User: A phenylalanine on a strand of the target, 7,8-dihydroneopterin aldolase from Bacteroidota, faces two helices of a 77-residue minibinder.

The target sequence is MNGRIALEGLEFHAYHGVYPHERESGNFFEIDIAVETDFTQGAAHDDLRGTVNYETLFKIVKDEMEKPSKLLETVAEKIVSDVLEMLPPVAIVELKISKLNPPIGGKCKKATILLTRRR

The starting binder is SLEDRELSGKEILAVARKDAKKAKALGVEEERLKTFMRMFRNHVESQGGDEKFSKKKSRKFLLIIRVHVAQIIAQVQ

Predicted starting complex, target first:
Amino acid sequence: MNGRIALEGLEFHAYHGVYPHERESGNFFEIDIAVETDFTQGAAHDDLRGTVNYETLFKIVKDEMEKPSKLLETVAEKIVSDVLEMLPPVAIVELKISKLNPPIGGKCKKATILLTRRR
Amino acid sequence: SLEDRELSGKEILAVARKDAKKAKALGVEEERLKTFMRMFRNHVESQGGDEKFSKKKSRKFLLIIRVHVAQIIAQVQ
Repeated sequence: MNGRIALEGLEFHAYHGVYPHERESGNFFEIDIAVETDFTQGAAHDDLRGTVNYETLFKIVKDEMEKPSKLLETVAEKIVSDVLEMLPPVAIVELKISKLNPPIGGKCKKATILLTRRR
Repeated sequence: SLEDRELSGKEILAVARKDAKKAKALGVEEERLKTFMRMFRNHVESQGGDEKFSKKKSRKFLLIIRVHVAQIIAQVQ
């Protein structure tokens, strides 16, 4: 029986984007990330070694947000791939990444990529 | 001029607040301005927090304010 560990409402300024002005001035991003894992032993023994440390999850996200990519899909793919590679107990990773006020030539609050990956 | 000197985080945030007030007067929703100010403040704080930023970094912050506030205004007009 797996549980779910999530970081919700992470906020970043980063330089992802196709247009030169996005790479010069950046954009603001919101991220939700969740992982499914069996943390029964961590809970039973009150031990971080038996669960996924959400501080580690945050570091994975932060490190990828510091590496500019053109496509938000590319950022999302890198984050979910890193989670699965670096956190073997994770069975499923779910990611929502949004670019605020995207430069699409019309009224739009957010451009969002939703990605779910099973091991 | 502001673009020719080192600015503190407080000075940079004051410019952002002034631009946000102008955007509010032009009809930008309060929620969008609150979101911008929160995320911009967090960004400024993440880049250091002591006395003053270099001229180059100060100009970058001013550019970020100008570009993003202009984008928000354009999307509601």

What surrounds that ring?

Model: Every structure and outcome here is computed, and none comes from a binding measurement. The ring is target F28, touched by F36, M39 and F40 of binder helix 2 and by I64 and H68 of helix 3. Helix 2 also meets target E11 and H13, while helix 3 reaches target S25 and the N101 loop.

User: Binder E29, in a loop, grazes target K109, and F36 rests on target F28. What does E29D with F36M do?

Model: Predicted affinity is essentially unchanged, so the start remains the current lead. D29 finds no stable partner, while M36 still covers F28, suggesting that an aromatic ring is optional there.

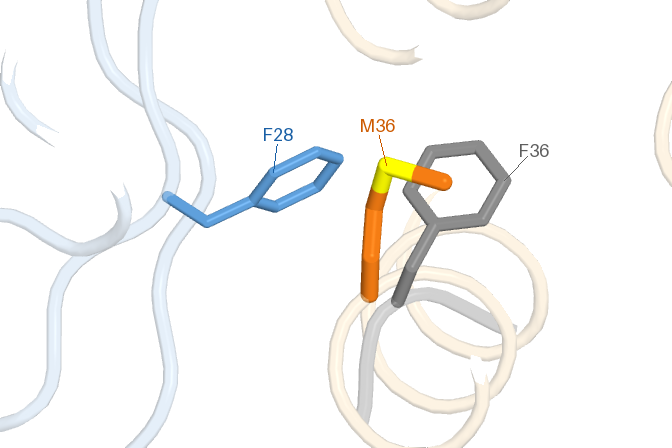
F36M beside target F28, with the old side chain gray, the new one orange and target residues blue. Each close-up shows one of several predicted models, with close polar atoms joined by dashes; the discussion ignores those that don't recur across predictions.

User: In helix 3, H68 touches target S25 and F28 and hydrogen-bonds to the G26 backbone, while Q71 skims target H21, N101 and P103. What about H68Q with Q71R?

Model: This mutant is favored by the calculation and becomes the current lead. Q68 keeps only F28, but R71 hydrogen-bonds to target H21 and N27 and lies against N101 and P103. Arginine's reach and hydrogen-bond donors may explain the gain, though neither change is isolated.

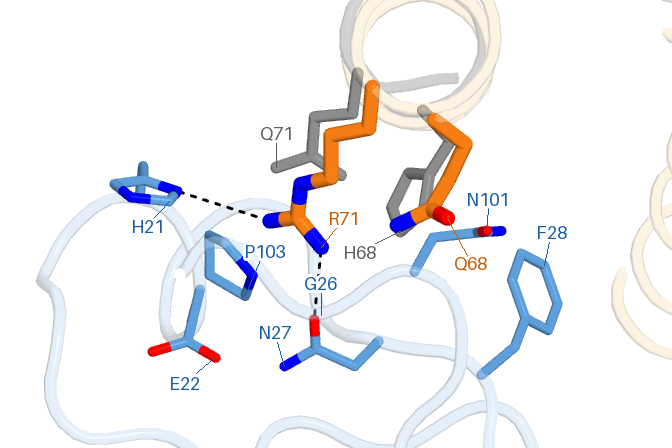
Q71R and H68Q with target H21, G26, N27, F28, N101 and P103.

User: Binder H43 touches and hydrogen-bonds to target H13, and K60 bonds to the target E24 backbone. How does H43R with K60I fare?

Model: It is predicted to impair binding. R43 keeps the H13 contacts, but I60 only brushes target Y15 and E24. Isoleucine's side chain cannot hydrogen-bond, which may be part of the cost.

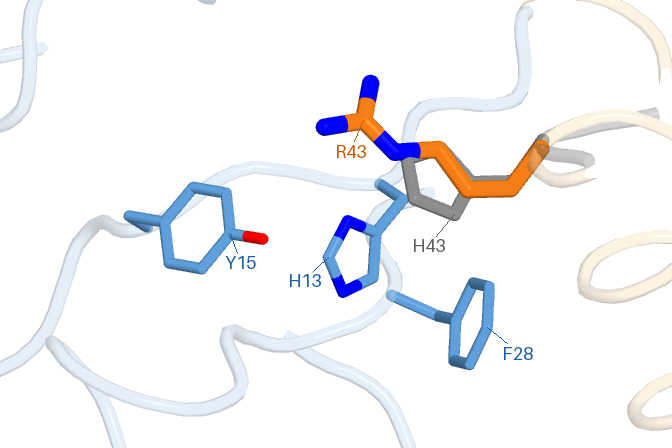
H43R with target H13, Y15 and F28.

User: M39 in helix 2 lies against target E11, F28 and L100. And M39L?

Model: The predicted effect is neutral, and methionine stays. L39 holds E11 and F28 without L100, so either hydrophobic side chain seems to fit.

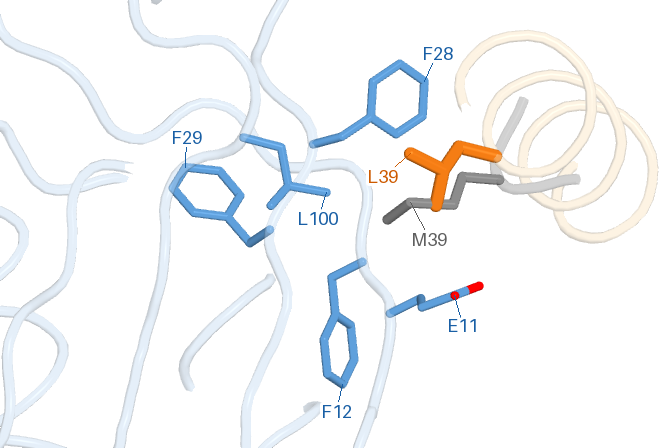
M39L with target E11, F28 and L100.

User: I72 in helix 3 only grazes target N101. What happens with I72L?

Model: Predicted affinity rises, making this the current lead. L72 settles against N101, perhaps because leucine branches farther from the backbone. Elsewhere, binder E29 gains a salt bridge to target K107, and R32 bonds to the target C108 backbone, though it also nears the like-charged K107.

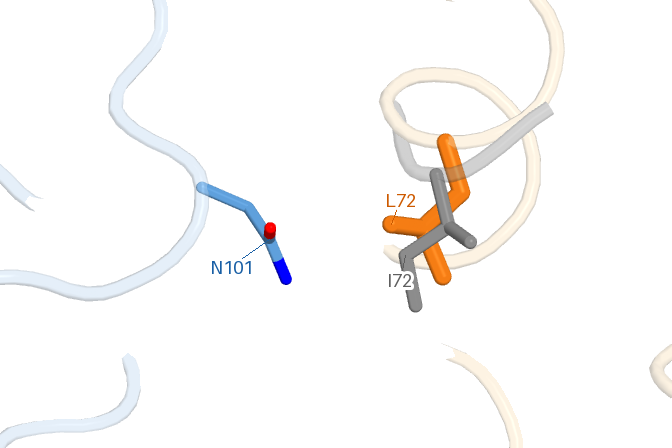
I72L beside target N101.

User: Binder F36 sits on target F28, and R38 forms a salt bridge with target E11. What of F36V with R38I?

Model: The calculation shows no real preference, so the current lead stands. V36 hardly reaches F28, and I38 has no lasting contact. The contacts don't explain why these losses cost so little.

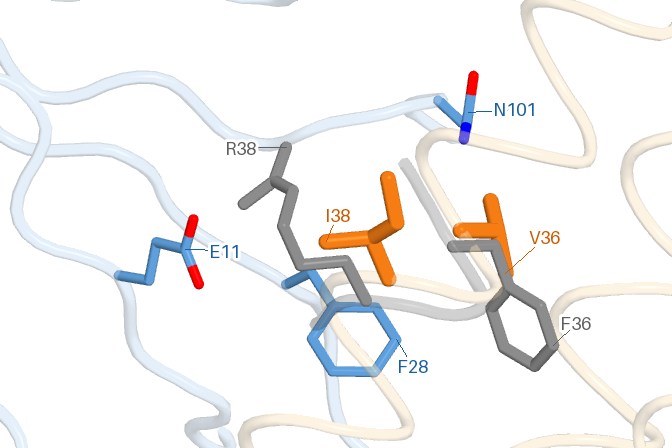
F36V and R38I with target E11, F28 and N101.

User: Binder F40 touches target F28, and H43 touches target H13. How about F40L with H43Y?

Model: Predicted binding holds level, and neither change is kept. L40 still meets F28 and Y43 still meets H13, so each apparently does much the same job.

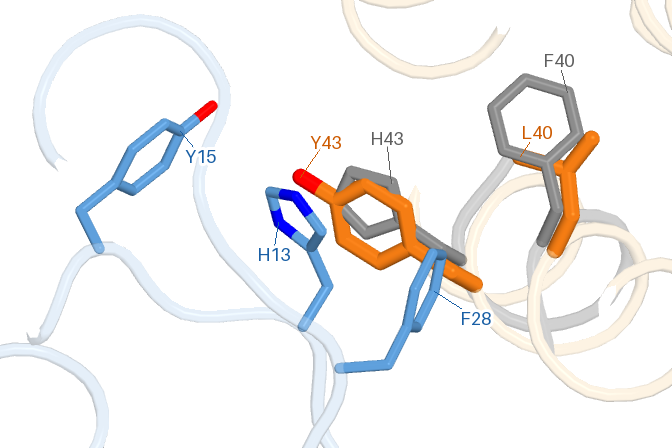
H43Y and F40L with target H13, Y15 and F28.

User: T35 in helix 2 has slight contact with target L100. What if T35Y accompanies H43A, at the position facing target H13?

Model: That mutant is a far poorer predicted binder. Y35 hydrogen-bonds to target E30 and touches L100, but A43 scarcely reaches H13, and binder R32 loses its bond to C108. Uncovering H13 is a plausible cause, although the bulky Y35 could share the blame.

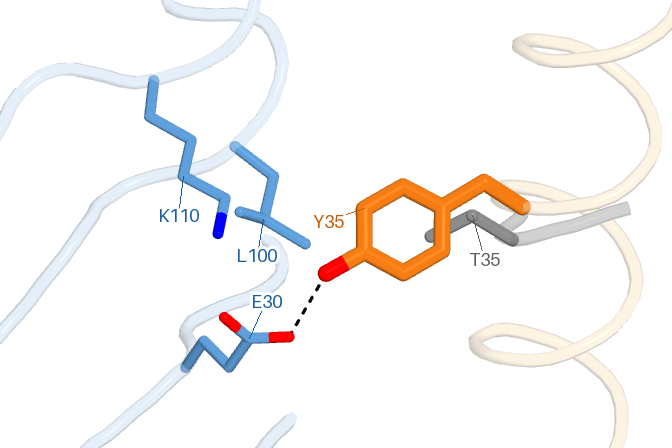
T35Y with target E30, L100 and K110.

User: Binder F36 and Q68 both rest on target F28. What do F36Y and Q68M do together?

Model: They are disfavored by the calculation. Both new residues still touch F28, while binder Q75 loses contact with target G106. The local contacts offer no clear explanation.

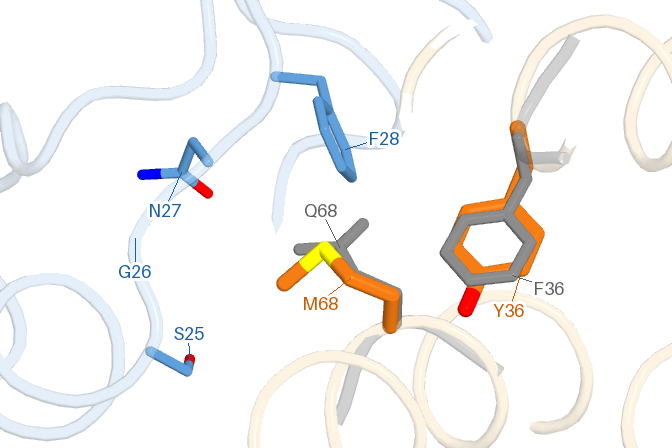
Q68M and F36Y with target S25, G26, N27 and F28.

User: And R38K with F40M, changing the binder's salt bridge to target E11 and one of its F28 contacts?

Model: Predicted affinity hardly moves, and the current lead remains. K38 pairs with target E11 and E30, and M40 stays on F28. Binder K60 and I64 lose contacts, possibly offsetting the added charge pairing.

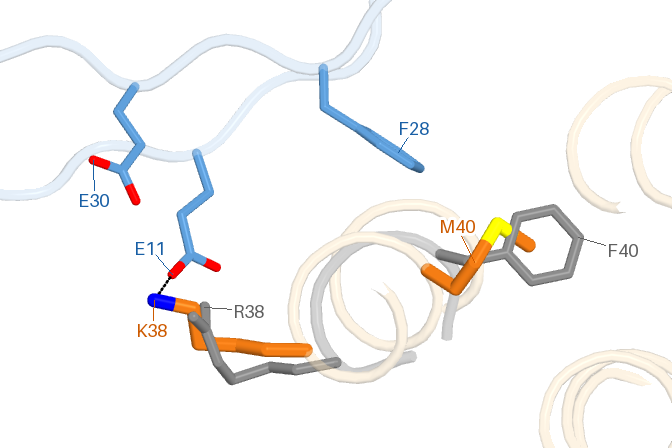
R38K and F40M with target E11, F28 and E30.

User: Binder L72 lies against target N101. What about L72M?

Model: The predicted effect is negligible, so leucine stays. M72 only skims N101, and binder R32 loses its C108 bond, but binder Q68 and Q75 gain hydrogen bonds to N101, which may compensate.

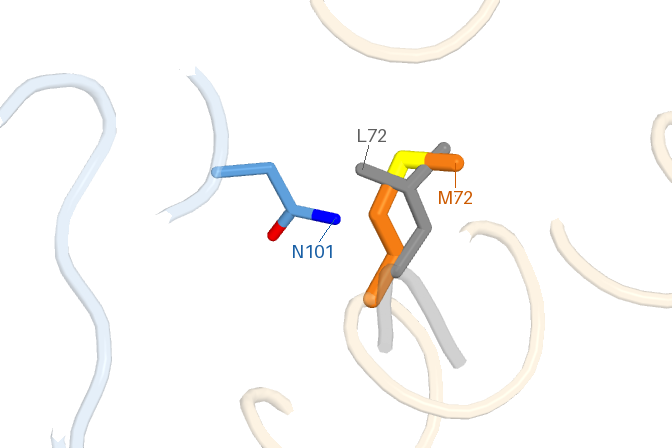
L72M beside target N101.

User: In helix 3, K60 bonds to the target E24 backbone, and L63 touches target E24 and S25. How does K60F with L63K do?

Model: Predicted affinity falls sharply. K63 forms a salt bridge with E24 and keeps S25, but F60 has no stable partner. As with I60, a nonpolar side chain may be ill suited to this polar edge, though K63 could also contribute.

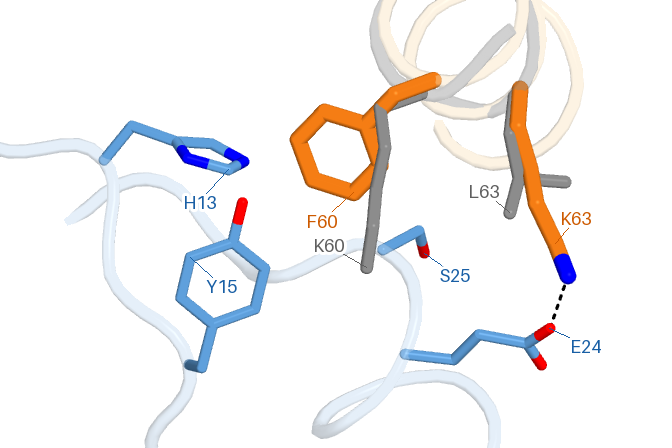
L63K and K60F with target H13, Y15, E24 and S25.

User: Binder R32 hydrogen-bonds to target N101 and the C108 backbone. R71 bonds to target N27 and the N101 backbone and touches P103. What follows from R32H with R71P?

Model: The predicted effect is strongly negative. H32 touches only target K109, and P71 barely reaches N101. Both arginines' hydrogen bonds vanish, and proline probably strains helix 3 as well.

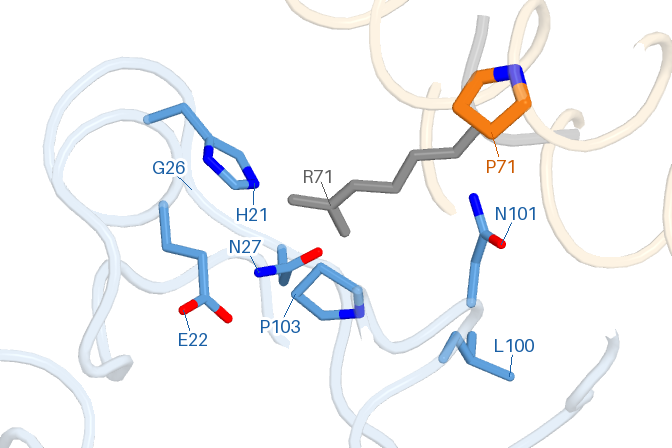
R71P with target H21, N27, N101 and P103.

User: Binder E29 pairs with target K107, and Q68 touches target F28. What about E29Y with Q68H?

Model: The pair is predicted to impair binding. H68 keeps F28 and regains its bond to the target G26 backbone, but Y29 makes no steady contact. The missing salt bridge may matter, or glutamine may simply suit position 68 better.

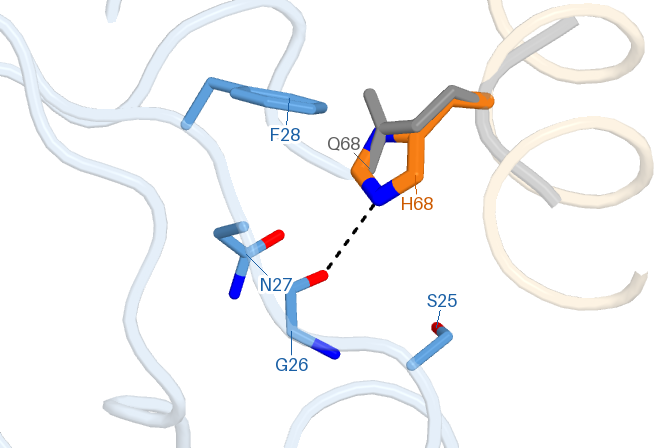
Q68H with target S25, G26, N27 and F28.

User: Binder M39 touches target E11, F28 and L100, and V67 touches target S25. How does M39L fare with V67H?

Model: This is a better predicted binder and becomes the current lead. L39 keeps those partners, while H67 hydrogen-bonds to S25 and reaches target H21. Binder H43 gains F28 and Q75 bonds to target N101, though K60 loses its E24 bond. Since M39L alone was neutral in an earlier design, histidine's polar ring is the likelier source.

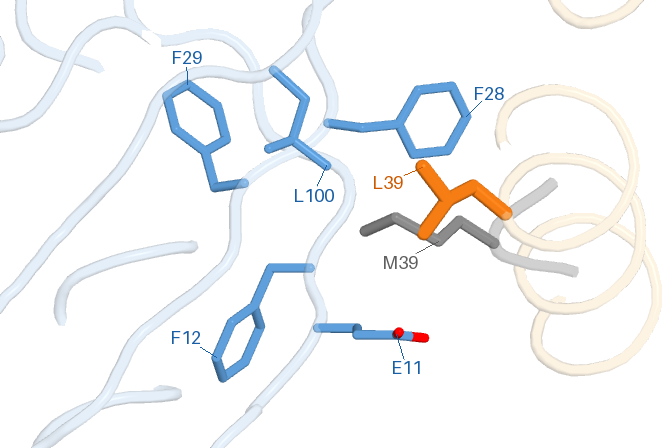
M39L with target E11, F28 and L100.

User: Binder L39 now covers target E11, F28 and L100, and N42 in helix 2 brushes E11. What does L39M with N42Q do?

Model: The calculation disfavors it. M39 keeps the same partners and Q42 bonds to the E11 backbone, but binder H43 slips off F28, which might outweigh the new bond.

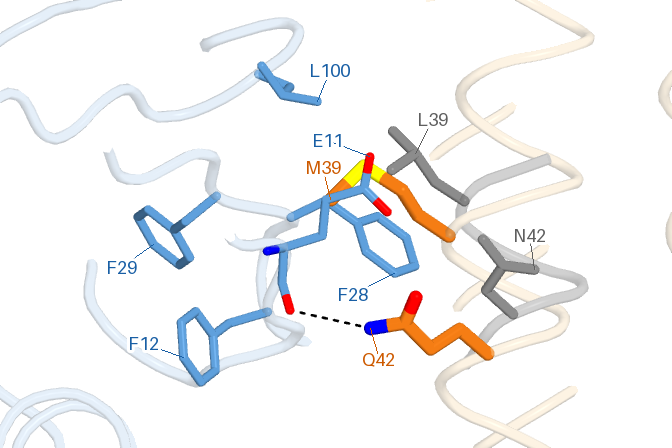
L39M and N42Q with target E11, F28 and L100.

User: And L39M with N42W, at those same positions by target E11?

Model: Predicted affinity falls here too. M39 retains its contacts, and W42 finds no lasting partner. The shared change hints that leucine now fits better, but both replacements at 42 could also be unfavorable.

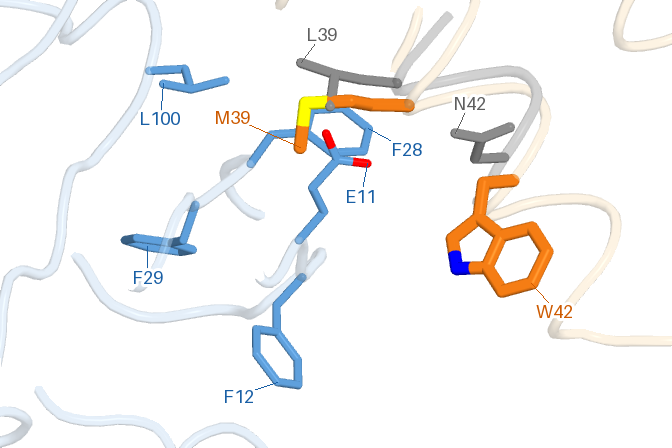
L39M and N42W with target E11, F28 and L100.

User: Binder H43 bonds to target H13 and touches both it and F28, and Q68 also touches F28. What about H43R with Q68I?

Model: It is heavily disfavored by the calculation. R43 keeps H13 but not F28, while I68 stays on F28. Binder K60 gains contacts, but L39 loses target L100, F40 loses F28 and L63 loses S25. The new shapes may disturb packing across both helices.

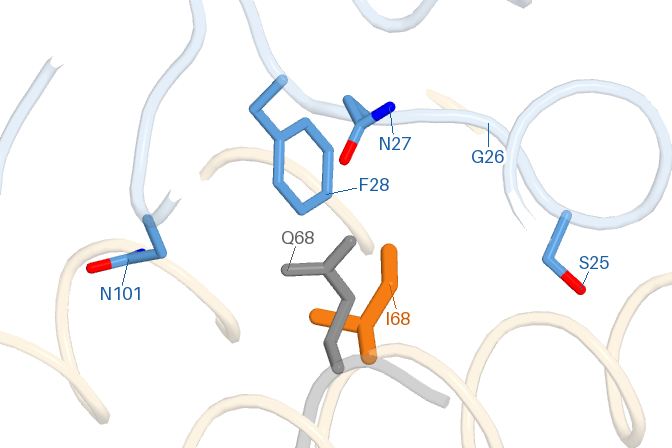
Q68I with target S25, G26, N27, F28 and N101.

User: Which design comes out best overall?

Model: The one carrying M39L, V67H, H68Q, Q71R and I72L. It is a far better predicted binder than the start, with a confidently modelled interface.

Its sequence is SLEDRELSGKEILAVARKDAKKAKALGVEEERLKTFMRLFRNHVESQGGDEKFSKKKSRKFLLIIRHQVARLIAQVQ

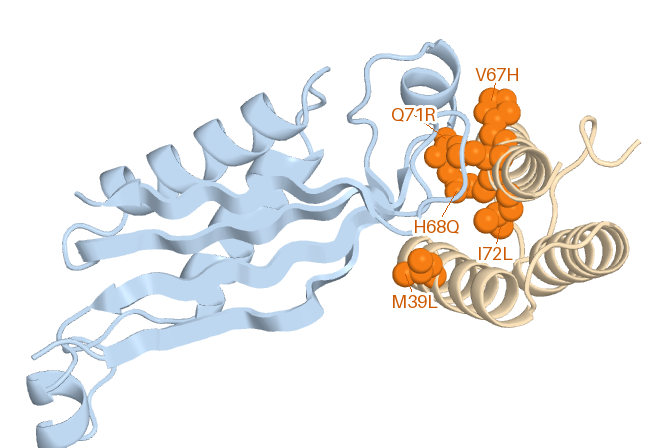
The whole final complex, with the target pale blue, the binder pale orange and side chains that differ from the start as orange spheres.

User: What does this target want from a binder?

Model: The predictions favor hydrophobic cover for target F28 from binder positions 36, 39, 40 and 64, with some freedom of shape at 36 and 40. They favor a ring at 43 against target H13, and glutamine at 68.

Around that core, they favor polar side chains with reach: binder H67 for target H21 and S25, R71 for target N27 and N101, and R32 and Q75 for the loop from target N101 to C108. Binder L72 supplies packing on N101, and E29 pairs with target K107. The salt bridge from binder R38 appears dispensable.

Mutants with alanine or arginine at 43, nonpolar residues at 60 or 68, or proline at 71 are all poorer predicted binders. Each carries a second change, so these are cautions about combinations, with no single residue proven responsible.